Researcher: A phenylalanine on the first helix of our target offers its ring to the binder, with several tyrosines nearby. The target is kinesin light chain from Rotaria, possibly just one domain of it, and the binder is a 70-residue minibinder.

The target sequence: MGDYSKALEFYDKAVKIYEKTLPPNHRSLATSYNNIGLVYNHMGDYSKALEFYDKALKIREKTLPPNHPSLATSSNNIGGVYNSMGDYSKALEFYDKALKIFQITLPPNHPSLATSYNNIGGVYNSMGDYSKALSFLEKTLAIRQKSLPPTHPHVKTVIDNIDYVKKKM

The starting design: MSSKLERFKKSLGTMPEDNEQVLKDLAYEEGVSPELLKELREIFEEIGEILSKEVEKEEKQNKDEDGFKS

Co-folded model of the target and the binder:
Amino acid sequence: MGDYSKALEFYDKAVKIYEKTLPPNHRSLATSYNNIGLVYNHMGDYSKALEFYDKALKIREKTLPPNHPSLATSSNNIGGVYNSMGDYSKALEFYDKALKIFQITLPPNHPSLATSYNNIGGVYNSMGDYSKALSFLEKTLAIRQKSLPPTHPHVKTVIDNIDYVKKKM
Amino acid sequence: MSSKLERFKKSLGTMPEDNEQVLKDLAYEEGVSPELLKELREIFEEIGEILSKEVEKEEKQNKDEDGFKS
């Protein structure tokens, strides 16, 4: 808790430097706001996490074209906070926004698509919709198996989660 | 082995962004001096050290649990 507060103090120093030296809405400011949001999310301060993720998203919406991958990053991270809060409707809304951008902009076996499917599968698991959870986790595995060995933690984790969900069905 | 199958393992689902890429982007910005870049690098190094230690503490505290709640 206290060490996360020190990390936030250092991020505040970086933001103050950016505000004095860069034009408004510079992409580096959005990057720092995104990473501040991650720290608050790790701390369980979901209100502050959302505040800073929204700051990053607002900059990106103002400065980037509509399907830019950084918009998907922002939407994915916001979805993650809503999932942690148990607001699964909002989590799915934001995860779906990220998935749609990645589907338009990335090749079909890109790791970010696997992350998006995995995150949606995780929400359906939390909701107890094991049929939908399984469907998305199988999409995740299909992608990860094409570029990673079966001993890779990302492959092992999704296999374990598929087995877990199957047992719950 | 069966305890791991009793819990859904959390994914690495967040998308952190790279502070090193920030420093690279800023190296060519007008009004950003080498001294300022050095200050920012030092700030990001302190943040990285702090967060790495917090992750290690969380992993040690959770090493008897299933992978789902890490």

Modeller: That phenylalanine is target F10. The binder's second helix runs past it, from target D3 to T21, while its first helix reaches farther across the target, and a loop joins the two. The structures here are modelled, so every effect on binding is a prediction rather than a measurement.

Researcher: Take the binder replacements S11D+Y28E+E30D+E54A. In the first helix, S11 grazes target N118 and Y28 has no lasting contact, nor does E30 in the loop. E54, in the second helix, lies against target D3 and Y4. What happens?

Modeller: The design ranks higher and becomes the running best. D11 forms a salt bridge with target R144, D30 hydrogen-bonds to target H26, and A54 keeps its packing without putting a negative charge beside target D3. Any of these could help, but none is tested alone.

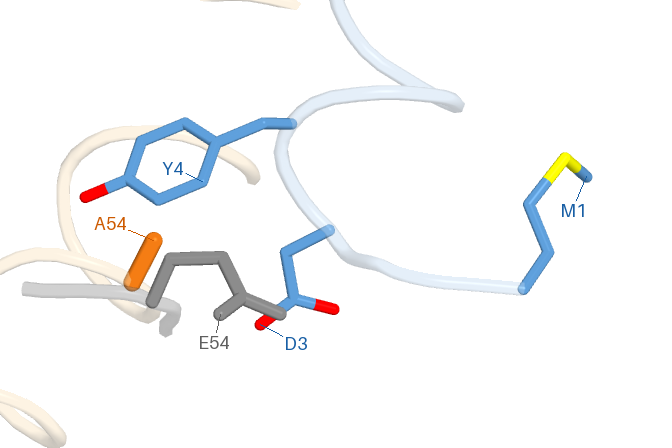
E54A is shown near target D3 and Y4, with the old side chain gray, the new one orange and target residues blue. Throughout, dashed lines are the polar contacts of just the one model drawn; the text follows the consensus of the predictions, so the two can differ.

Researcher: What about I43L+A54K in the second helix? I43 rests on target F10, K13 and A14, and A54 on target D3 and Y4.

Modeller: It comes out far behind in the prediction. The binder cannot be placed reliably, so there are no contacts to explain the loss or to separate the replacements.

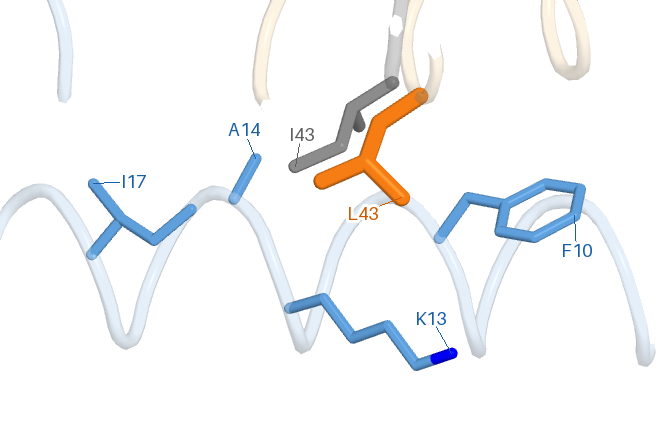
I43L is shown with target F10, K13, A14 and I17.

Researcher: In the same helix, L40 touches target A14, I17 and Y18, while L51 touches target Y4, A7 and V39. How does L40I+L51F fare?

Modeller: Predicted affinity is much lower. I40 loses target A14, F51 meets target L38, V39 and H42, and the binder shifts. Both side chains remain hydrophobic, so the trouble probably lies in shape at one or both positions.

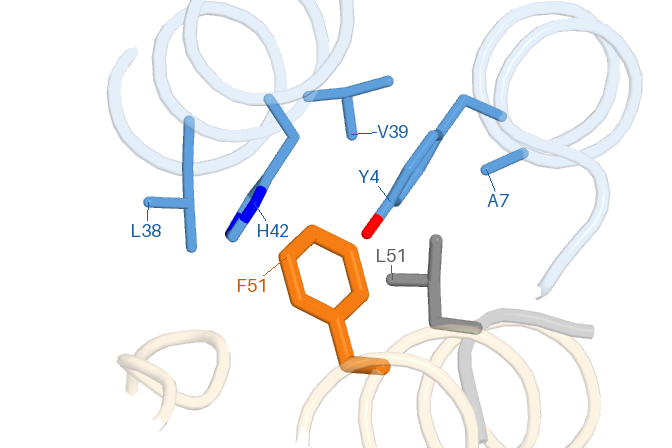
L51F appears among target Y4, A7, L38, V39 and H42.

Researcher: And R7K+I47T? R7, in the first helix, only brushes target Y164, and I47, in the second, sits against target F10 and Y11.

Modeller: The calculation strongly disfavors it and yields no dependable arrangement. Threonine would bring a hydroxyl to an aromatic patch, a plausible cost, though R7K may contribute.

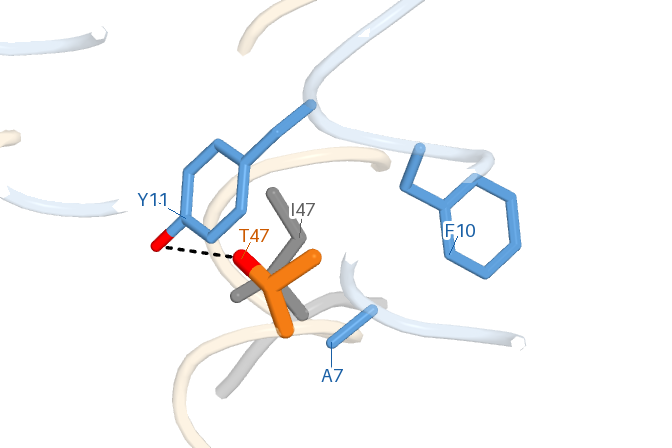
I47T is drawn beside target A7, F10 and Y11.

Researcher: In the binder's loop, V32 makes glancing contact with target L22. What does V32F do?

Modeller: It ranks lower, so valine stays. The ring lies on target T21 and L22, while binder L36 loses its contact with T21. In this setting the larger residue may be displacing its neighbor.

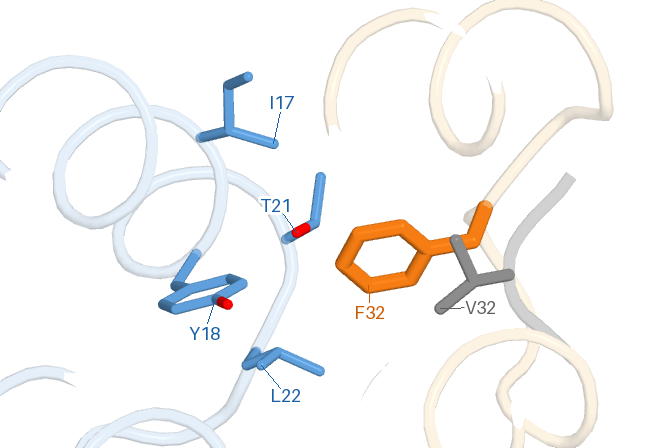
V32F is shown with target I17, Y18, T21 and L22.

Researcher: D18, in the binder's first helix, has no consistent partner on the target. What about D18T?

Modeller: That is predicted to bind more tightly and joins the running best. T18 only skims target T31 and N35, but the binder shifts: its F44 reaches target Y18, and its E29 trades a salt bridge with target R27 for contacts with L22 and H26. Removing a charge from near the interface may let the helices settle better.

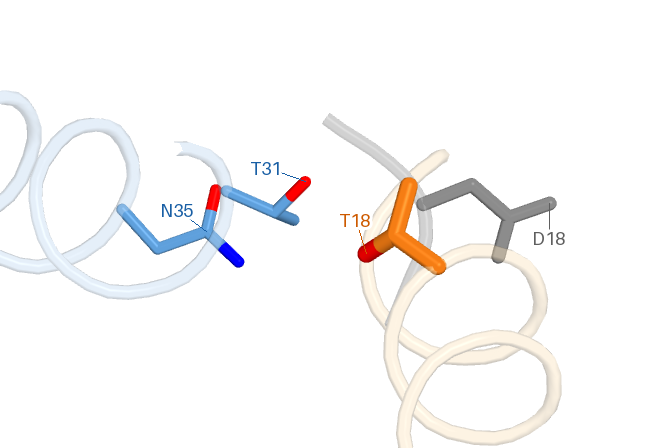
D18T appears next to target T31 and N35.

Researcher: Consider V22I+L26D+L40Y+E58W. V22 touches target Y18 and S28, L26 touches target Y18 and L22, and L40 touches target A14, I17 and Y18. E58 hydrogen-bonds to target Y4 and H42.

Modeller: This design ranks far lower, with no trustworthy placement. A charge at binder position 26 and extra bulk at 40 could both disturb the packing around target Y18, but the blame cannot be assigned.

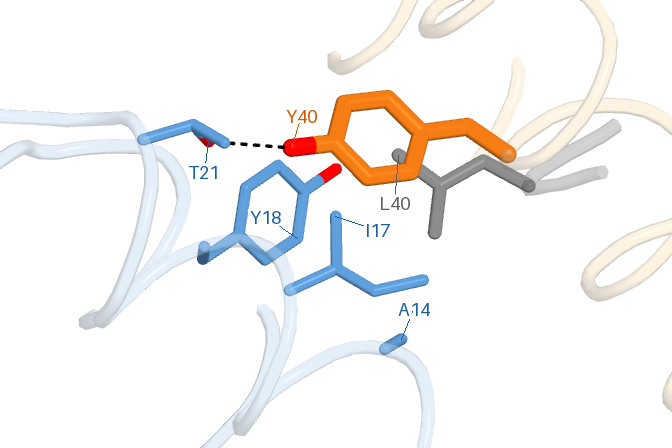
L40Y is drawn with target A14, I17, Y18 and T21.

Researcher: What about V22I alone, where the first-helix valine meets target Y18 and S28?

Modeller: Predicted affinity is about the same, and valine is kept. I22 holds those contacts and adds target T31, as does binder T18. There seems to be room for another carbon, but little reward.

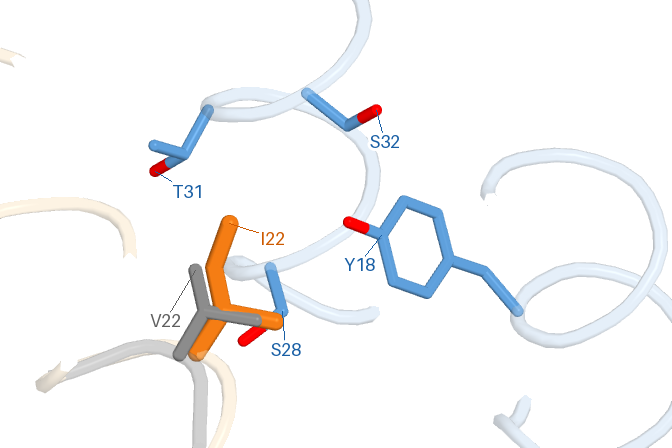
V22I is shown near target Y18, S28, T31 and S32.

Researcher: Binder E46 leans on target F10, and binder I47 on target F10 and Y11. How does E46K+I47A compare?

Modeller: It is predicted to bind much more weakly. Both positions keep their partners, yet the binder shifts, and its F8 leaves target Y4, V39 and H42 for G122, N125 and L137, which it touches in the starting design. This pair alone cannot show which replacement is responsible.

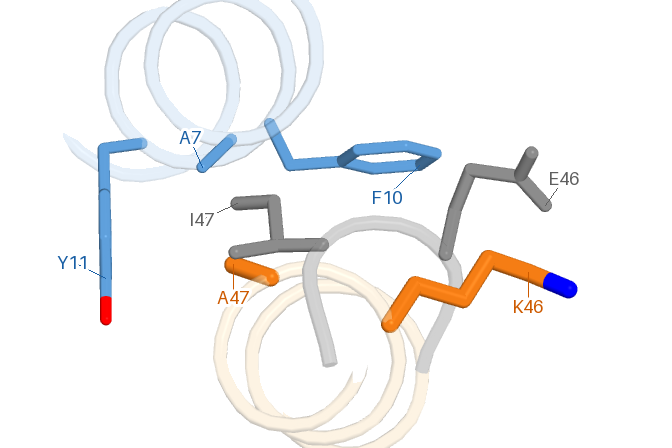
E46K+I47A appears beside target A7, F10 and Y11.

Researcher: And I47A by itself, at that contact with target F10 and Y11?

Modeller: It also ranks far lower, with the same move of binder F8, so I47A is enough to cause the loss. Alanine still touches both rings, but isoleucine's bulk probably holds the helix in position against them.

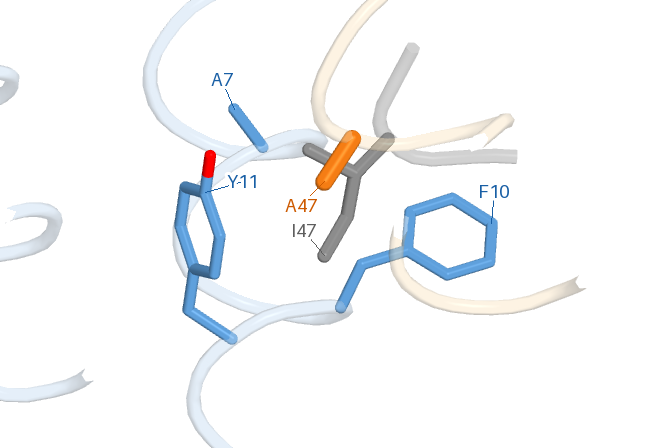
I47A is shown with target A7, F10 and Y11.

Researcher: Now L26I+L36F+I50V+A54V. L26 contacts target Y18 and L22, and L36 target I17 and T21. I50 covers target K6, A7 and F10, and A54 meets target Y4.

Modeller: The design falls far behind in the prediction. I26 keeps its partners and V54 adds target D3, but F36 loses target I17 and V50 loses target F10. Binder F8 and L51 also come away from target Y4. Several small misfits may be adding up.

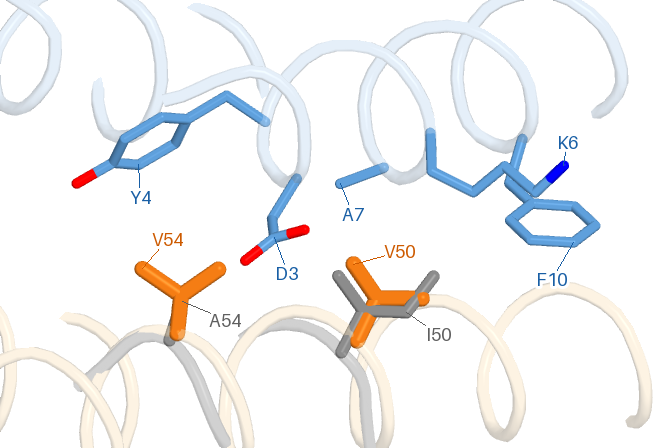
I50V+A54V is drawn with target D3, Y4, K6, A7 and F10.

Researcher: What of V32F+E46K? V32 now just brushes target T21, and E46 rests on target F10.

Modeller: The calculation favors it, and both replacements enter the running best. F32 lies against target Y18, T21 and L22, while K46 stays on target F10. Binder N19 gains a hydrogen bond to target Y11, and binder F44 reaches target A14. V32F alone ranks lower before D18T, when its ring misses Y18, so the shifted binder may suit it better. The gain could also come from K46.

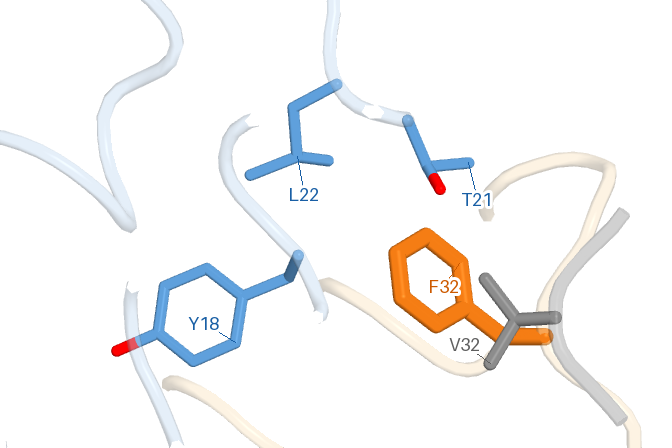
V32F appears beside target Y18, T21 and L22.

Researcher: In this running best, V22 touches target Y18, S28 and T31. What does V22I do here?

Modeller: It ranks about level, so valine remains. I22 has the same partners, and small contact gains nearby come with the loss of binder N19's hydrogen bond to target Y11. Either side chain appears to fit.

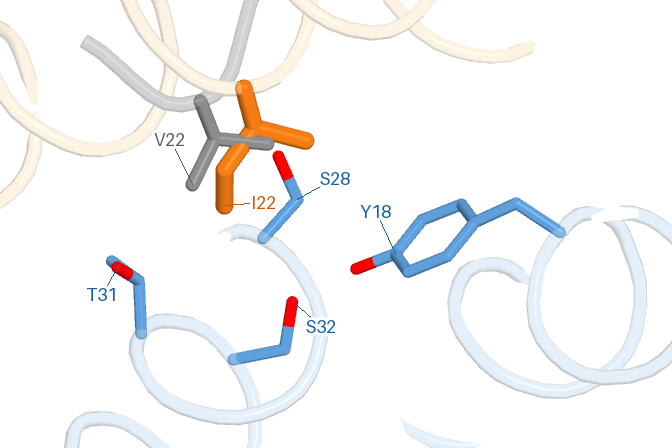
V22I is drawn among target Y18, S28, T31 and S32.

Researcher: Along the second helix, take I47Y+A54V+V55I+E58Y. I47 meets target F10 and Y11, A54 and V55 meet target Y4, and E58 hydrogen-bonds to target Y4 and H42.

Modeller: Predicted affinity is far lower, and the binder's position is uncertain. Every replacement adds bulk, so crowding is plausible, though no contacts are available to confirm it.

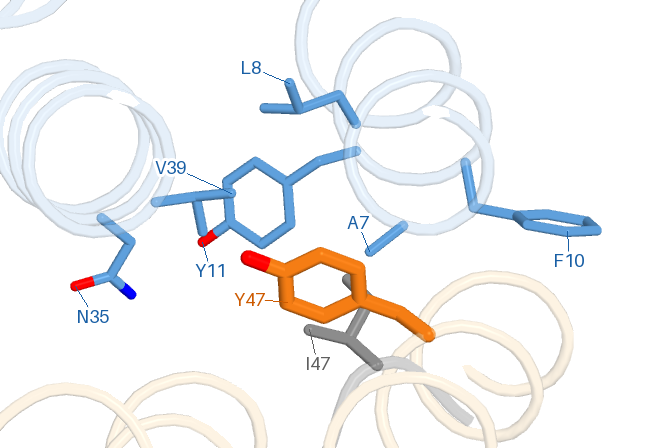
I47Y is shown with target A7, F10, Y11, N35 and V39.

Researcher: How about K4H+V22A+E29T+L36Q? K4 lies on target H42 and hydrogen-bonds to its backbone, and V22 touches target Y18, S28 and T31. E29 contacts target L22 and H26, and L36 contacts target I17.

Modeller: It comes out behind in the prediction. H4 adds a hydrogen bond to target H42, A22's backbone bonds to target S28, Q36 bonds to target T21, and T29 keeps the bond to target H26. However, A22 loses target Y18 and T31, T29 loses target L22, and Q36 loses target I17. The new polar contacts seemingly fail to repay that packing and the hydrogen bonds lost by binder T18 and N19.

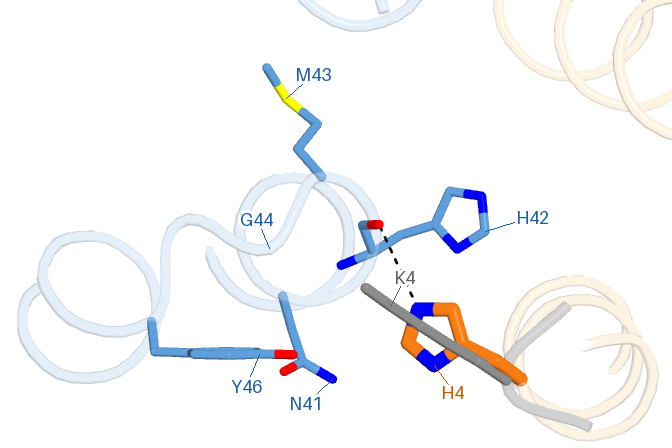
K4H appears near target N41, H42, G44 and Y46.

Researcher: And V22I+I47A, with V22 on target Y18, S28 and T31, and I47 on target F10 and Y11?

Modeller: It is heavily disfavored by the calculation. I22 loses target S28 and A47 keeps both rings, but the binder shifts, pulling its K4 off target H42 and its F8 off target Y4. Since V22I alone is neutral, I47A is the likely cause.

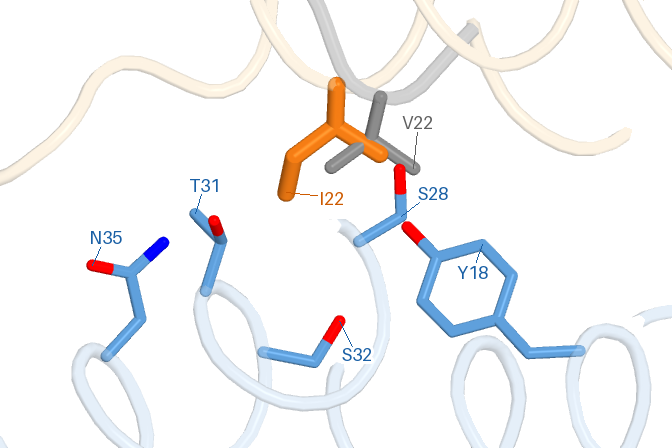
V22I is shown beside target Y18, S28, T31 and N35.

Researcher: Take E28D+D30Y+I47E+I50V. E28 has no regular partner, and D30 grazes target T21. I47 sits on target F10 and Y11, and I50 on target K6, A7 and F10.

Modeller: That ranks much lower, and no reliable complex emerges. Burying glutamate against aromatic rings would probably be costly, although the other replacements may share the blame.

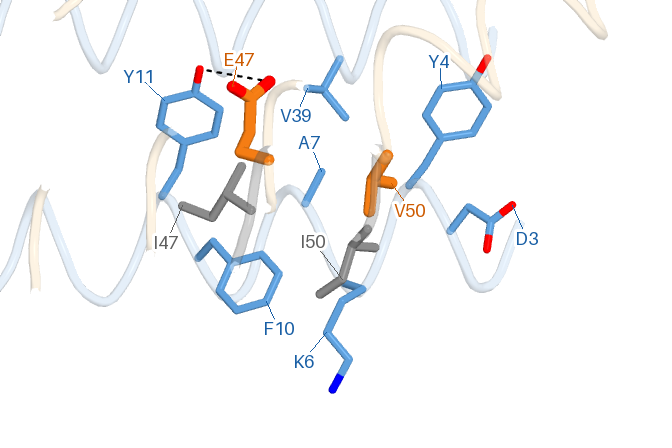
I47E+I50V is drawn with target K6, A7, F10 and Y11.

Researcher: What about E29R+D30Y+F32S+E58L? In the loop, E29 contacts target L22 and H26, D30 brushes target T21, and F32 covers target Y18, T21 and L22. E58 hydrogen-bonds to target Y4 and H42.

Modeller: The design is predicted to bind far more weakly. Y30 gains target L22, P23 and H26, but R29 puts a positive charge near target R27, S32 makes no lasting contact, and L58 cannot make glutamate's hydrogen bonds. Together these costs probably outweigh the tyrosine's contacts.

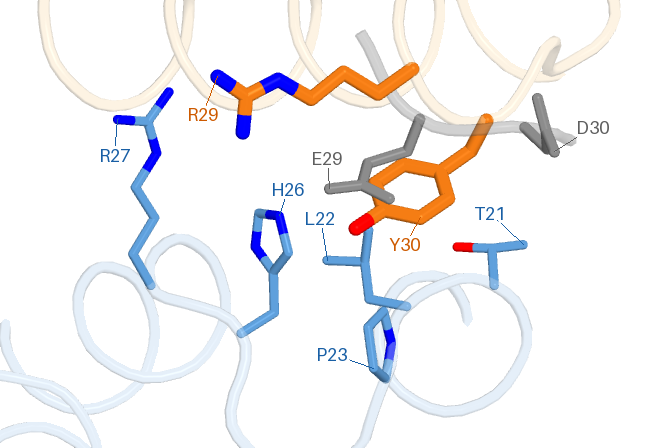
E29R+D30Y appears with target T21, L22, P23, H26 and R27.

Researcher: With F32 and K46 in the binder, what does I47A do at its contact with target F10 and Y11?

Modeller: It comes out far behind in the prediction. A47 still touches both rings, but binder F8 moves to target G122, N125 and L137, and binder K4 loses target H42. The added loop packing apparently cannot make up for the smaller side chain.

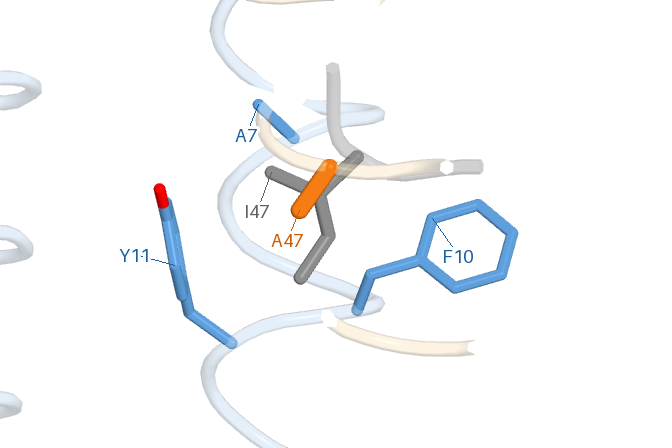
I47A is drawn next to target A7, F10 and Y11.

Researcher: Which design is best overall?

Modeller: The one carrying S11D+D18T+Y28E+E30D+V32F+E46K+E54A. It ranks far higher than the start, and its interface is predicted with confidence.

Its sequence: MSSKLERFKKDLGTMPETNEQVLKDLAEEDGFSPELLKELREIFEKIGEILSKAVEKEEKQNKDEDGFKS

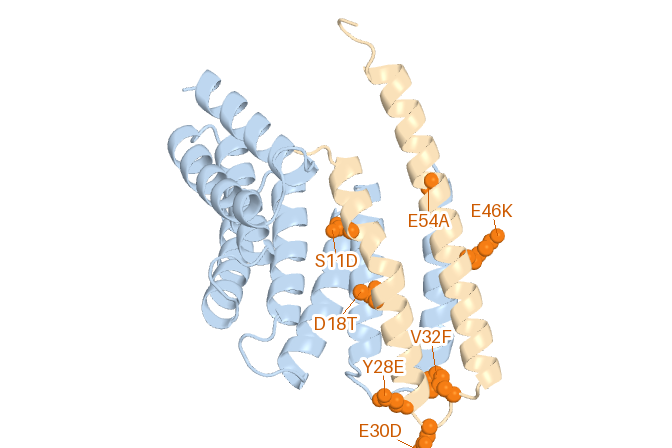
The whole final complex is shown with the target pale blue, the binder pale orange and the side chains that differ from the start as orange spheres.

Researcher: So what does this target want from a binder?

Modeller: The predictions favor a closely fitted hydrophobic face along target Y4, F10, Y11 and Y18. The clearest case is binder position 47, where isoleucine is strongly favored over alanine, and designs containing threonine, glutamate or tyrosine also rank far lower. Binder L26, L40, I43, I50 and L51 extend that face, though they are only changed in combinations. Position 22 takes valine or isoleucine, and binder F8 lies on target Y4, V39 and H42 in the best design.

Around that face, the calculation favors threonine over aspartate at binder position 18. The best design also has a small, neutral residue at 54, and hydrogen bonds from E29 to target H26 and from E58 to target Y4 and H42. Phenylalanine at 32 is favored only alongside T18 and K46, where it reaches target Y18.

The predictions suggest avoiding like charges beside target D3 or R27, polar residues in the hydrophobic face, and trading packing for hydrogen bonds. Even one hydrophobic residue may not stand in for another, because size and branching appear to decide how the whole binder sits.